# Reading an antibody interface on a bacterial O-methyltransferase domain protein

The target is a bacterial O-methyltransferase domain-containing protein: MHLVSKDIEKYCKDYSLDDTDLLKELSKTTWETEDKPQMLCGSLVGGLLQMLIKISGAKRVLEIGMFTGYSTLKMAEALPTDGEIHSCELMEKHIVTAKSWFKKSDVNYKISIHKGEAEESLEEFRAGSFDMMFVDADKTGYPEYYRKGTMLLKKGGIAIFDNMLWSGSVLNPEDDDAKALRETAELIKNDSRLEQLLLPVRDGLMIYRKII

The starting binder is an antibody Fv, made of heavy-chain and light-chain variable domains: VH: QVQLQQSDAELVKPGASVKISCKASGYVFINDKMHWAKQKPEQGLEWIGYINPATGSTKYNEKFKGKATLTADKSSSTAYMQLNSLTSEDSAVYFCKRDIEHHWGQGTTLTVSS VL: DIQMTQSPASLSVSVGETVTITCRASENIKDFFAWYQQKQGKSPQLLVYAASSLGDGVPSRFSGSGSGTQYSLKINSLQSEDFGSYYCQHDRHRRITFGGGTRLEIK

The two are predicted to dock like this:
Amino acid sequence: MHLVSKDIEKYCKDYSLDDTDLLKELSKTTWETEDKPQMLCGSLVGGLLQMLIKISGAKRVLEIGMFTGYSTLKMAEALPTDGEIHSCELMEKHIVTAKSWFKKSDVNYKISIHKGEAEESLEEFRAGSFDMMFVDADKTGYPEYYRKGTMLLKKGGIAIFDNMLWSGSVLNPEDDDAKALRETAELIKNDSRLEQLLLPVRDGLMIYRKII
Amino acid sequence: QVQLQQSDAELVKPGASVKISCKASGYVFINDKMHWAKQKPEQGLEWIGYINPATGSTKYNEKFKGKATLTADKSSSTAYMQLNSLTSEDSAVYFCKRDIEHHWGQGTTLTVSS
Amino acid sequence: DIQMTQSPASLSVSVGETVTITCRASENIKDFFAWYQQKQGKSPQLLVYAASSLGDGVPSRFSGSGSGTQYSLKINSLQSEDFGSYYCQHDRHRRITFGGGTRLEIK
């Protein structure tokens, strides 16, 4: 989704830190070979995730939805040398693709992959054990990822949910994805544990911080 | 080069316990789960369970609850399976296997004999 | 528990023939499915993951197919090194069940 003109978005990208050559190749290959390449979060969202990691000092990150590994690598590059990222991914084909890219990087050792349905993988983690969470997976699952994921965040931890605008469909939701995204936004708004900010960046970023 | 090196064959008496090891090298041990499987000569493969070495979380096949206990030592990159109250039905080859990567250990033969 | 029914239990075939081994799952396993080959005295070796993707270094005469509850392994133009046992496996819900195995003997 592009809430601004493509020229303005390009201007923003031109004045942001470039992706590494590896990430550029990953992005190009994803666009050439995958059925739904638009699932990549892109360099502006990826850059924001890196900034949030560095500013917050996050060491342990949960990711729900890995796809071909773009956001995983972006976040792993920003983590400290003892940092960890735990990525939940349903599709083994995506896991194999992502691992082929991770092996070419010097941050592979930071990455743990959890194959299967994210709801089941999330049960392995201890409450309050993550500094940061990024959610970019099946939209109908977002309410449950919010419920379980918020329990897994430390006090002071932050969450980022991508695609919270769904190309504007959340304003008059008719399909299950748009309904789930609007439900998730309502749940987050009414949660007294959280401070929340919904940004109109790309397809919408919900950012929240766990205060209790 | 990834390697899963299992401990040597064991000959034990009925009623005893045994602890089989699987030492991982060539990858970051906590980045993948470790499964265990049993194979008797005239029977196929049976899944025992797995351990997530990053969290200590385990999952077991119901048949092996109370029989098998899975542990992991992060500092030595080694997964362990303890088998309790051994009988002749426990005589088998036991394998460790990675979850995401499909690497297998070489197998450990357990013989339970009086 | 998800049950895996593998057939046939054994086959005796000649070099150059084509064989198909099948597995049926008791419920939809969403391509959480693999095929392994095991030579006598050795560990299992991956042939196919995610139902249809070939493992590294696996000859193209092997192919996997299927979805849902029905899966197959096809071996075209058998070679003498293909004899051994074959096992299917599901890993849905982070549990594993193996099929009963197929012993492939070369005439």

Residues are numbered sequentially along each chain, not by an antibody scheme.

The site centres on a target strand running from Ile111 to Lys115. Nearby helices present Glu92, Lys99 and Tyr109, along with the hydrophobic Ile95 and Val96. Past the strand lies an acidic stretch containing Glu117, Glu120 and Glu124.

All structures and binding changes here are computed by a model, not measured. Each mutant is built on the current lead, the best design so far, and compared with it.

## Heavy-chain Thr55Arg

What happens when a small CDR-H2 residue becomes long and charged?

Prediction: Thr55Arg ranks far worse. Heavy-chain Thr55 rests against the target's Phe125, whereas the arginine mutant cannot be placed on the target with confidence. A bulky cation may be hard to accommodate here, but without a reliable structure that remains a guess.

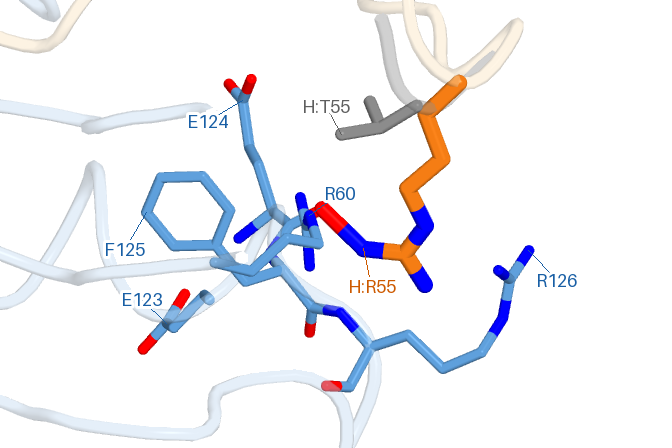
Heavy-chain Thr55Arg near target Glu124 and Phe125, with the old side chain gray, the new one orange and target residues blue. In every panel, a dashed line is a polar contact in that particular model; the text counts only contacts that most of the models share.

## Light-chain Arg94Lys

Does it matter which positive residue sits at this CDR-L3 position?

Prediction: Arg94Lys is superior by the score and becomes the current lead. The arginine lies against the target's Glu120 and Glu124, hydrogen bonding to the backbone of the former and forming a salt bridge with the latter. Lysine keeps the Glu120 packing but trades the other interactions for hydrogen bonds to the target's Lys115 backbone and Ser121, which it also lies against.

Light-chain Asp91 also stops crowding the like-charged target Glu92. The compact amine of lysine may suit this polar niche better than arginine's broad, flat tip.

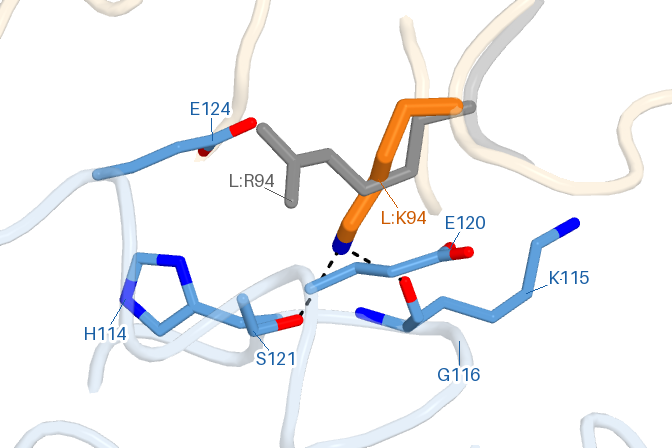
Light-chain Arg94Lys among target Lys115, Glu120, Ser121 and Glu124.

## Light-chain Arg92His

Can histidine stand in for another CDR-L3 arginine?

Prediction: The effect of Arg92His is strongly negative. Light-chain Arg92 forms a salt bridge with the target's Glu117, which histidine only grazes. Being shorter and mostly uncharged at neutral pH, histidine probably lacks both the reach and the charge for this job. Added packing between heavy-chain Ser57 and target Glu124 does not compensate.

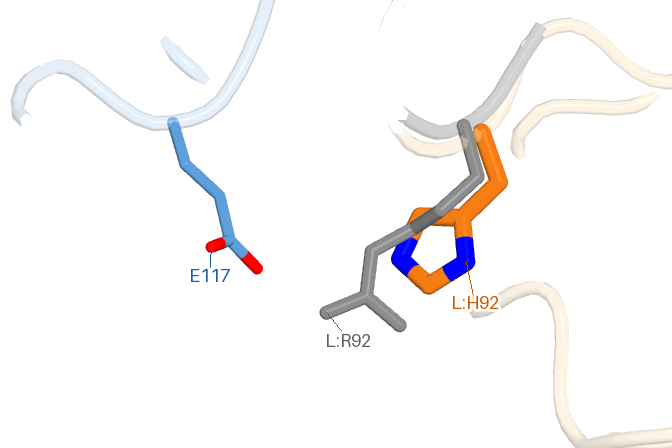
Light-chain Arg92His beside target Glu117.

## Heavy-chain Tyr50Glu

How does glutamate fare in place of a CDR-H2 tyrosine?

Prediction: Tyr50Glu is far inferior by the score. The tyrosine hydrogen bonds to the target's Glu124, and the replacement puts a negative charge beside that same carboxylate. Swapping a hydrogen-bond donor for a repulsive neighbour likely explains the drop, even though heavy-chain Lys59 picks up a salt bridge to Glu124.

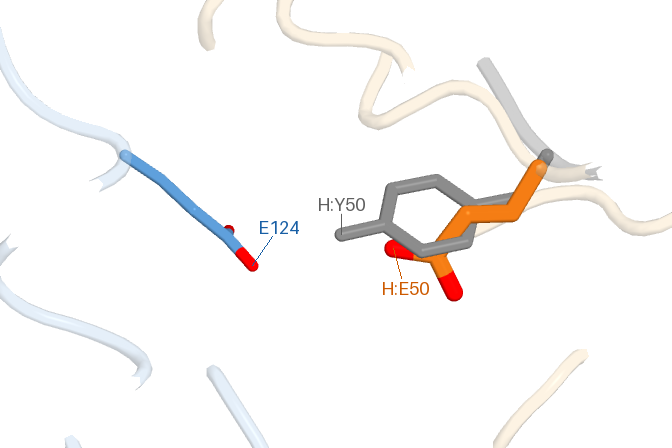
Heavy-chain Tyr50Glu beside target Glu124.

## Heavy-chain Val28Leu

What does a slightly larger hydrophobic residue do in CDR-H1?

Prediction: Val28Leu ranks worse. Both side chains sit against the target's Tyr109. Elsewhere, heavy-chain Asn52, Thr55 and Ser57 gain contacts around target Glu124 and Phe125, while heavy-chain Ile100 loses its packing against target Lys99. These mixed changes offer no clear explanation.

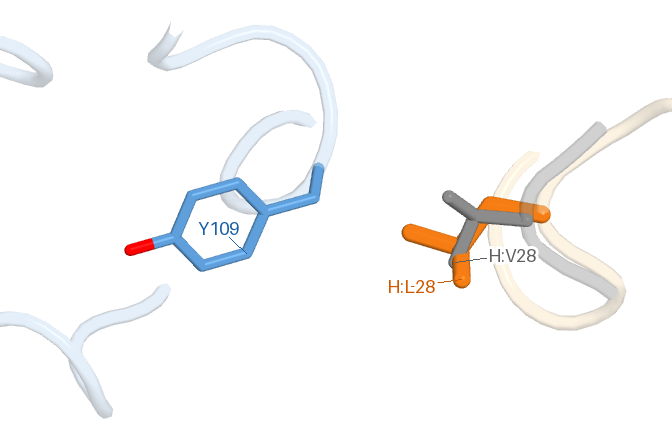
Heavy-chain Val28Leu beside target Tyr109.

## Light-chain Asp91Pro

What follows from putting proline into CDR-L3?

Prediction: Asp91Pro has a large negative effect. The aspartate forms a salt bridge with the target's Lys115, and with proline the model finds no dependable binding arrangement. Proline removes the charge and restricts the backbone, and this mutant alone cannot separate those effects.

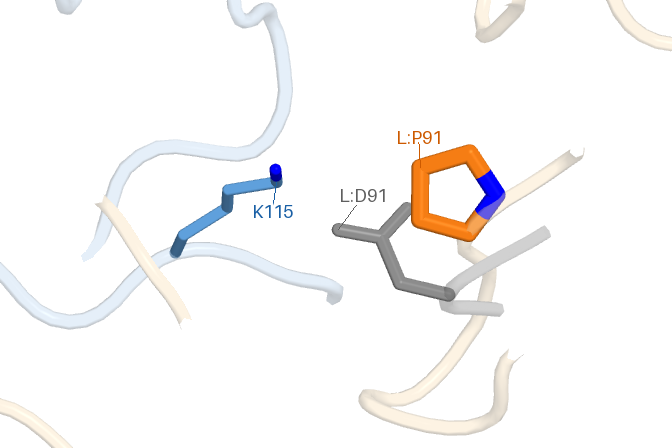
Light-chain Asp91Pro beside target Lys115.

## Heavy-chain Lys33Gly

What if this CDR-H1 side chain is removed altogether?

Prediction: Lys33Gly is inferior by the score. In the current lead, heavy-chain Lys33 forms a salt bridge with the target's Glu124, while glycine makes no consistent contact.

The neighbours rearrange. Heavy-chain Asn52 gains hydrogen bonds to target His114 and Glu124, and heavy-chain Thr55 also bonds to Glu124. However, heavy-chain Asn31 and Tyr50 lose their bonds to target Ser112 and Glu124 respectively, and light-chain Lys94 comes away from target Glu120. The cost could reflect the missing salt bridge, a more flexible loop, or both.

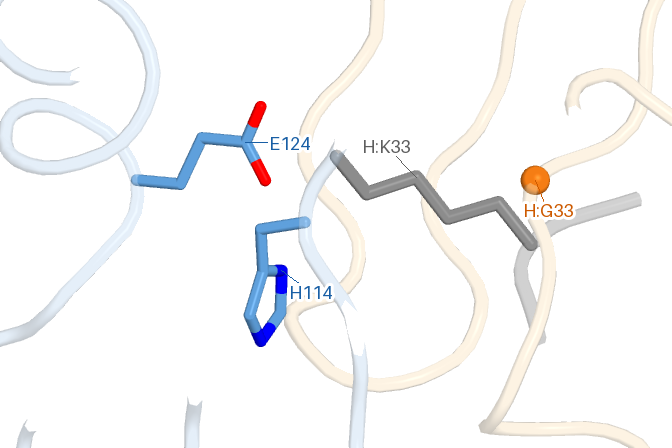
Heavy-chain Lys33Gly near target His114 and Glu124.

## Light-chain Asp91Ile

Does a branched hydrophobic residue suit the position that faces target Lys115?

Prediction: Asp91Ile ranks much worse. As with proline, the salt bridge is impossible and no trustworthy pose emerges. Isoleucine does not lock the backbone as proline does, so the shared loss of the carboxylate is the simplest reading of both results.

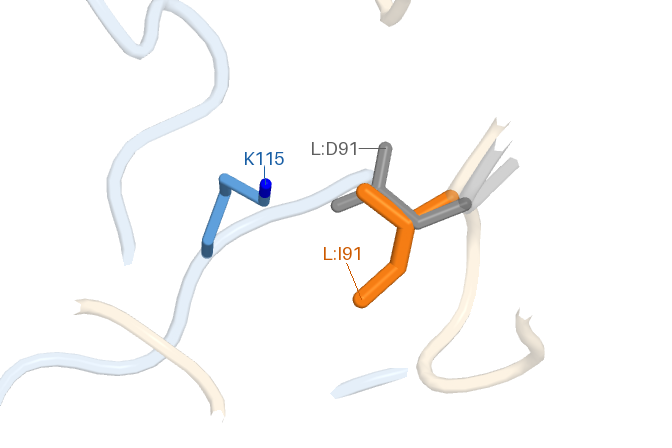
Light-chain Asp91Ile beside target Lys115, with the mutant overlaid on the earlier design's pose.

## Heavy-chain His102Tyr

How does a larger polar ring behave in CDR-H3?

Prediction: The effect of His102Tyr is negative. The histidine hydrogen bonds to the target's Glu92, and tyrosine keeps such a bond while adding packing against that residue. But heavy-chain Ile100 loses its contact with target Ile95. The larger ring may nudge the loop off this hydrophobic spot.

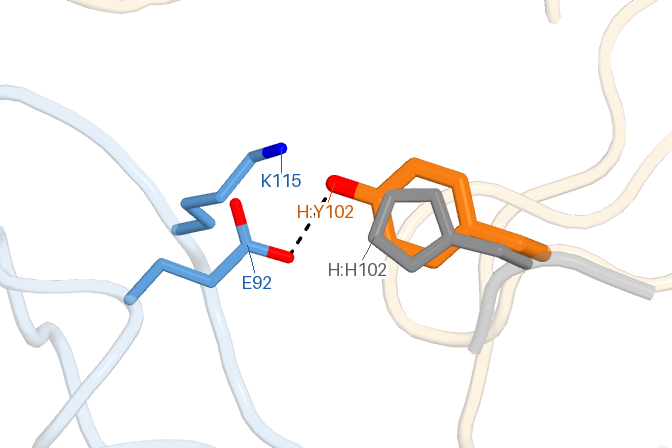
Heavy-chain His102Tyr near target Glu92 and Lys115.

## Light-chain Arg92Glu

What does reversing a charge in CDR-L3 do?

Prediction: By the score, Arg92Glu is greatly inferior. The arginine's salt bridge to target Glu117 is gone, and the modelled complex is too uncertain to read. A glutamate would presumably repel Glu117. Together with the histidine mutant, this suggests the position needs a long, positive side chain.

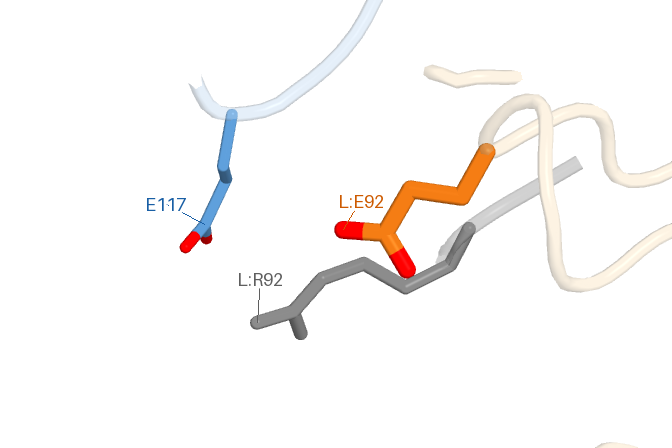
Light-chain Arg92Glu beside target Glu117.

## Heavy-chain His102Phe

And what about a nonpolar ring at this CDR-H3 position?

Prediction: His102Phe ranks worse. Phenylalanine cannot make histidine's hydrogen bond to target Glu92 and merely brushes target Lys99. Heavy-chain Ile100 gains a backbone hydrogen bond to Lys99, and light-chain Phe32 settles against target Lys115. However, light-chain Lys30 loses its salt bridge to target Glu117, and light-chain Asp91 again approaches Glu92.

Ile100 also loses target Ile95, just as it does with tyrosine. Since tyrosine keeps the hydrogen bond and still ranks worse, ring size may be the common problem.

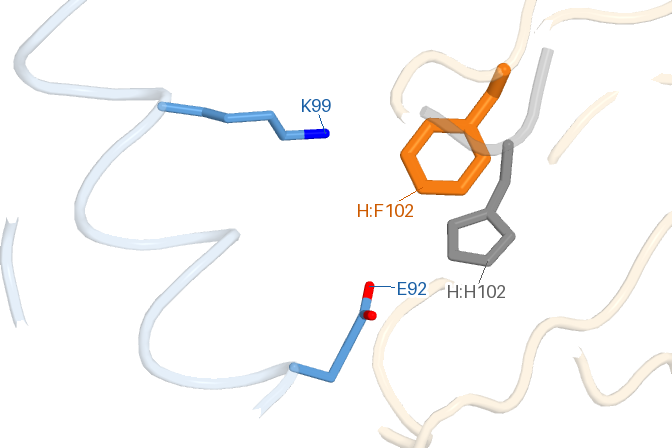
Heavy-chain His102Phe near target Glu92 and Lys99.

## Heavy-chain Asn31Gln

What difference does an extra methylene make to a CDR-H1 amide?

Prediction: Asn31Gln has a strongly positive effect, and this mutant takes over as the current lead. Asparagine hydrogen bonds to the target's Ser112 and to the backbone of Tyr109 and Ile111. Glutamine keeps the Ile111 bond and reaches target Lys99 and Asn108 in place of the others. It also lies against target Ile113, and their backbones hydrogen bond to each other.

Nearby, the backbone of heavy-chain Ile30 bonds to Ser112, and heavy-chain Asn52 bonds to target His114 and Glu124. Heavy-chain Lys33 gives up its Glu124 salt bridge. The longer side chain appears to let the loop settle along the target strand while the amide reaches the neighbouring helices.

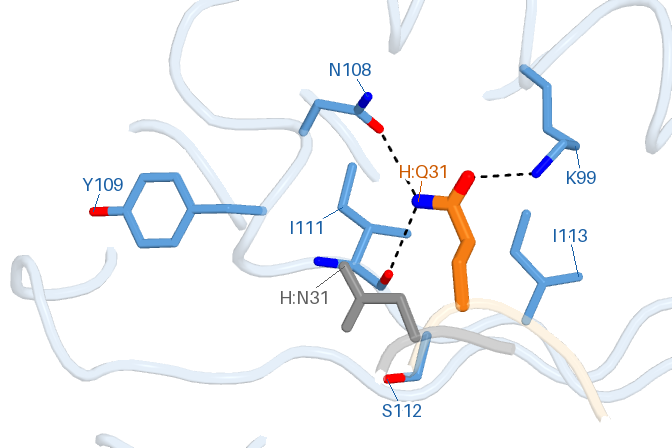
Heavy-chain Asn31Gln among target Lys99, Asn108, Tyr109, Ile111, Ser112 and Ile113.

## Heavy-chain Asp32Glu

What happens when the acid next door is lengthened in the same way?

Prediction: Asp32Glu ranks better and is carried forward as the current lead. Aspartate makes only glancing contact with the target's Ile113, whereas glutamate forms a salt bridge with target Lys99. The charge is unchanged, so the gain probably comes from reach. Heavy-chain Gln31 also adds a bond to the backbone of target Asn108, although heavy-chain His102 loses some packing against target Glu92.

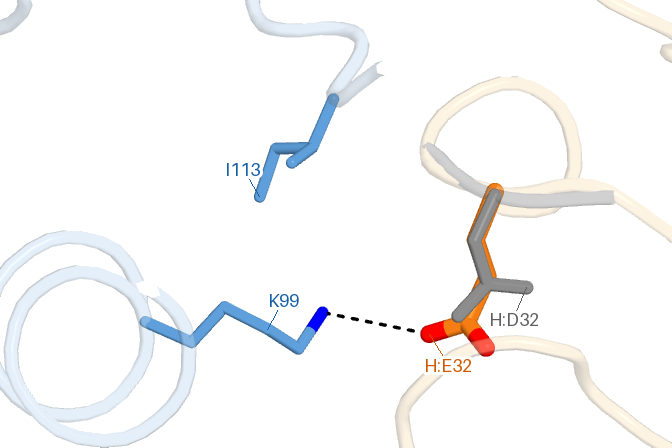
Heavy-chain Asp32Glu near target Lys99 and Ile113.

## Heavy-chain Asn52Arg

How does a positive CDR-H2 residue fare near the target's Glu124?

Prediction: Asn52Arg is inferior by the score. Asparagine hydrogen bonds to target His114 and Glu124. Arginine bonds to and lies against His114, reaches the target's Ile113 backbone and forms a salt bridge with Glu124, while heavy-chain Ser57 loses its Glu124 packing.

The contacts look attractive and do not explain the result. Confining a long, charged side chain may cost more than they return.

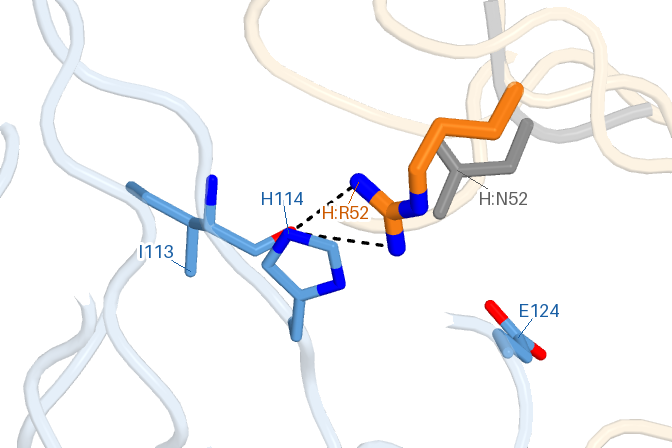
Heavy-chain Asn52Arg near target Ile113, His114 and Glu124.

## Heavy-chain Lys33Ala

What does trimming this CDR-H1 lysine to a methyl group do?

Prediction: Lys33Ala ranks about level with the current lead, which stays in place. By now the lysine only skims the target's Lys115 and Glu124, and alanine has no lasting contact. Heavy-chain Tyr50 loses its packing against Glu124.

Unlike glycine earlier, alanine replaces a lysine that has already lost its salt bridge, and it adds less backbone flexibility. Either difference could account for the milder outcome.

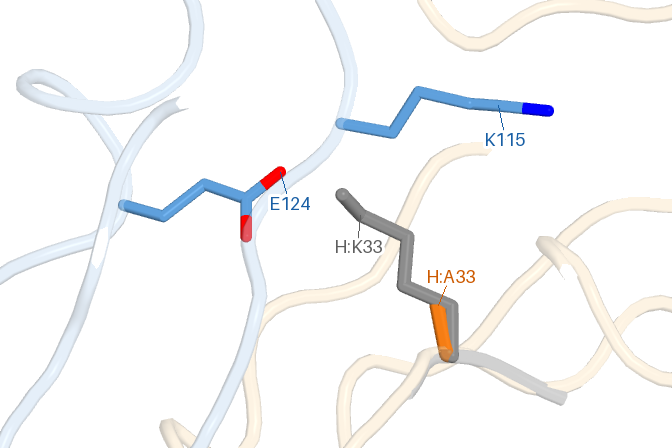
Heavy-chain Lys33Ala near target Lys115 and Glu124.

## What this target wants from a binder

The best design overall combines light-chain Arg94Lys with heavy-chain Asn31Gln and Asp32Glu. It ranks far better than the start, and its predicted interface is a confident one.

Its sequence is: VH: QVQLQQSDAELVKPGASVKISCKASGYVFIQEKMHWAKQKPEQGLEWIGYINPATGSTKYNEKFKGKATLTADKSSSTAYMQLNSLTSEDSAVYFCKRDIEHHWGQGTTLTVSS VL: DIQMTQSPASLSVSVGETVTITCRASENIKDFFAWYQQKQGKSPQLLVYAASSLGDGVPSRFSGSGSGTQYSLKINSLQSEDFGSYYCQHDRHKRITFGGGTRLEIK

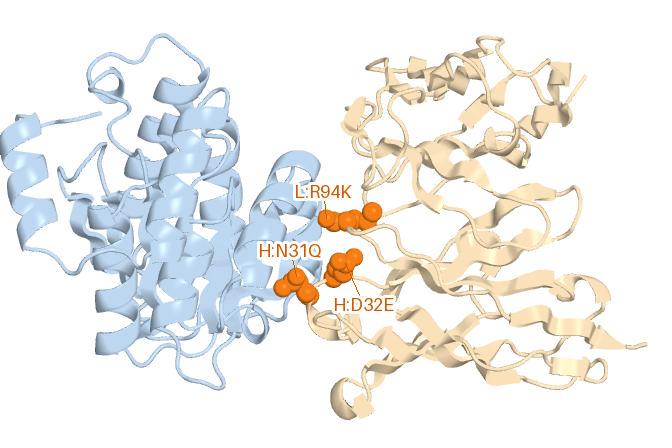
The final complex, with the target pale blue, the binder pale orange and side chains that differ from the start shown as orange spheres.

The predictions favor a CDR-H1 that lies along the target strand and has polar side chains long enough to reach the helices. That means glutamine at heavy-chain 31 and glutamate at 32, both engaging target Lys99.

In CDR-L3 they favor matched charges, with light-chain Asp91 facing target Lys115 and light-chain Arg92 facing target Glu117. Light-chain 94 does better with lysine, which bonds to target Ser121 and the Lys115 backbone.

Around target Glu124, the preferred partners are the neutral hydrogen-bond donors heavy-chain Tyr50 and Asn52. Heavy-chain His102 suits target Glu92 and leaves heavy-chain Ile100, which is not itself varied here, resting on target Ile95. The heavy-chain Lys33 side chain appears dispensable in the final design.

The modelled results argue against acids facing target Glu117 or Glu124, and against removing the charge at light-chain 91 or 92. They also disfavor the bulkier residues tried at heavy-chain 28, 52, 55 and 102. Every predicted gain comes from a conservative replacement that keeps the chemistry and changes the reach or shape.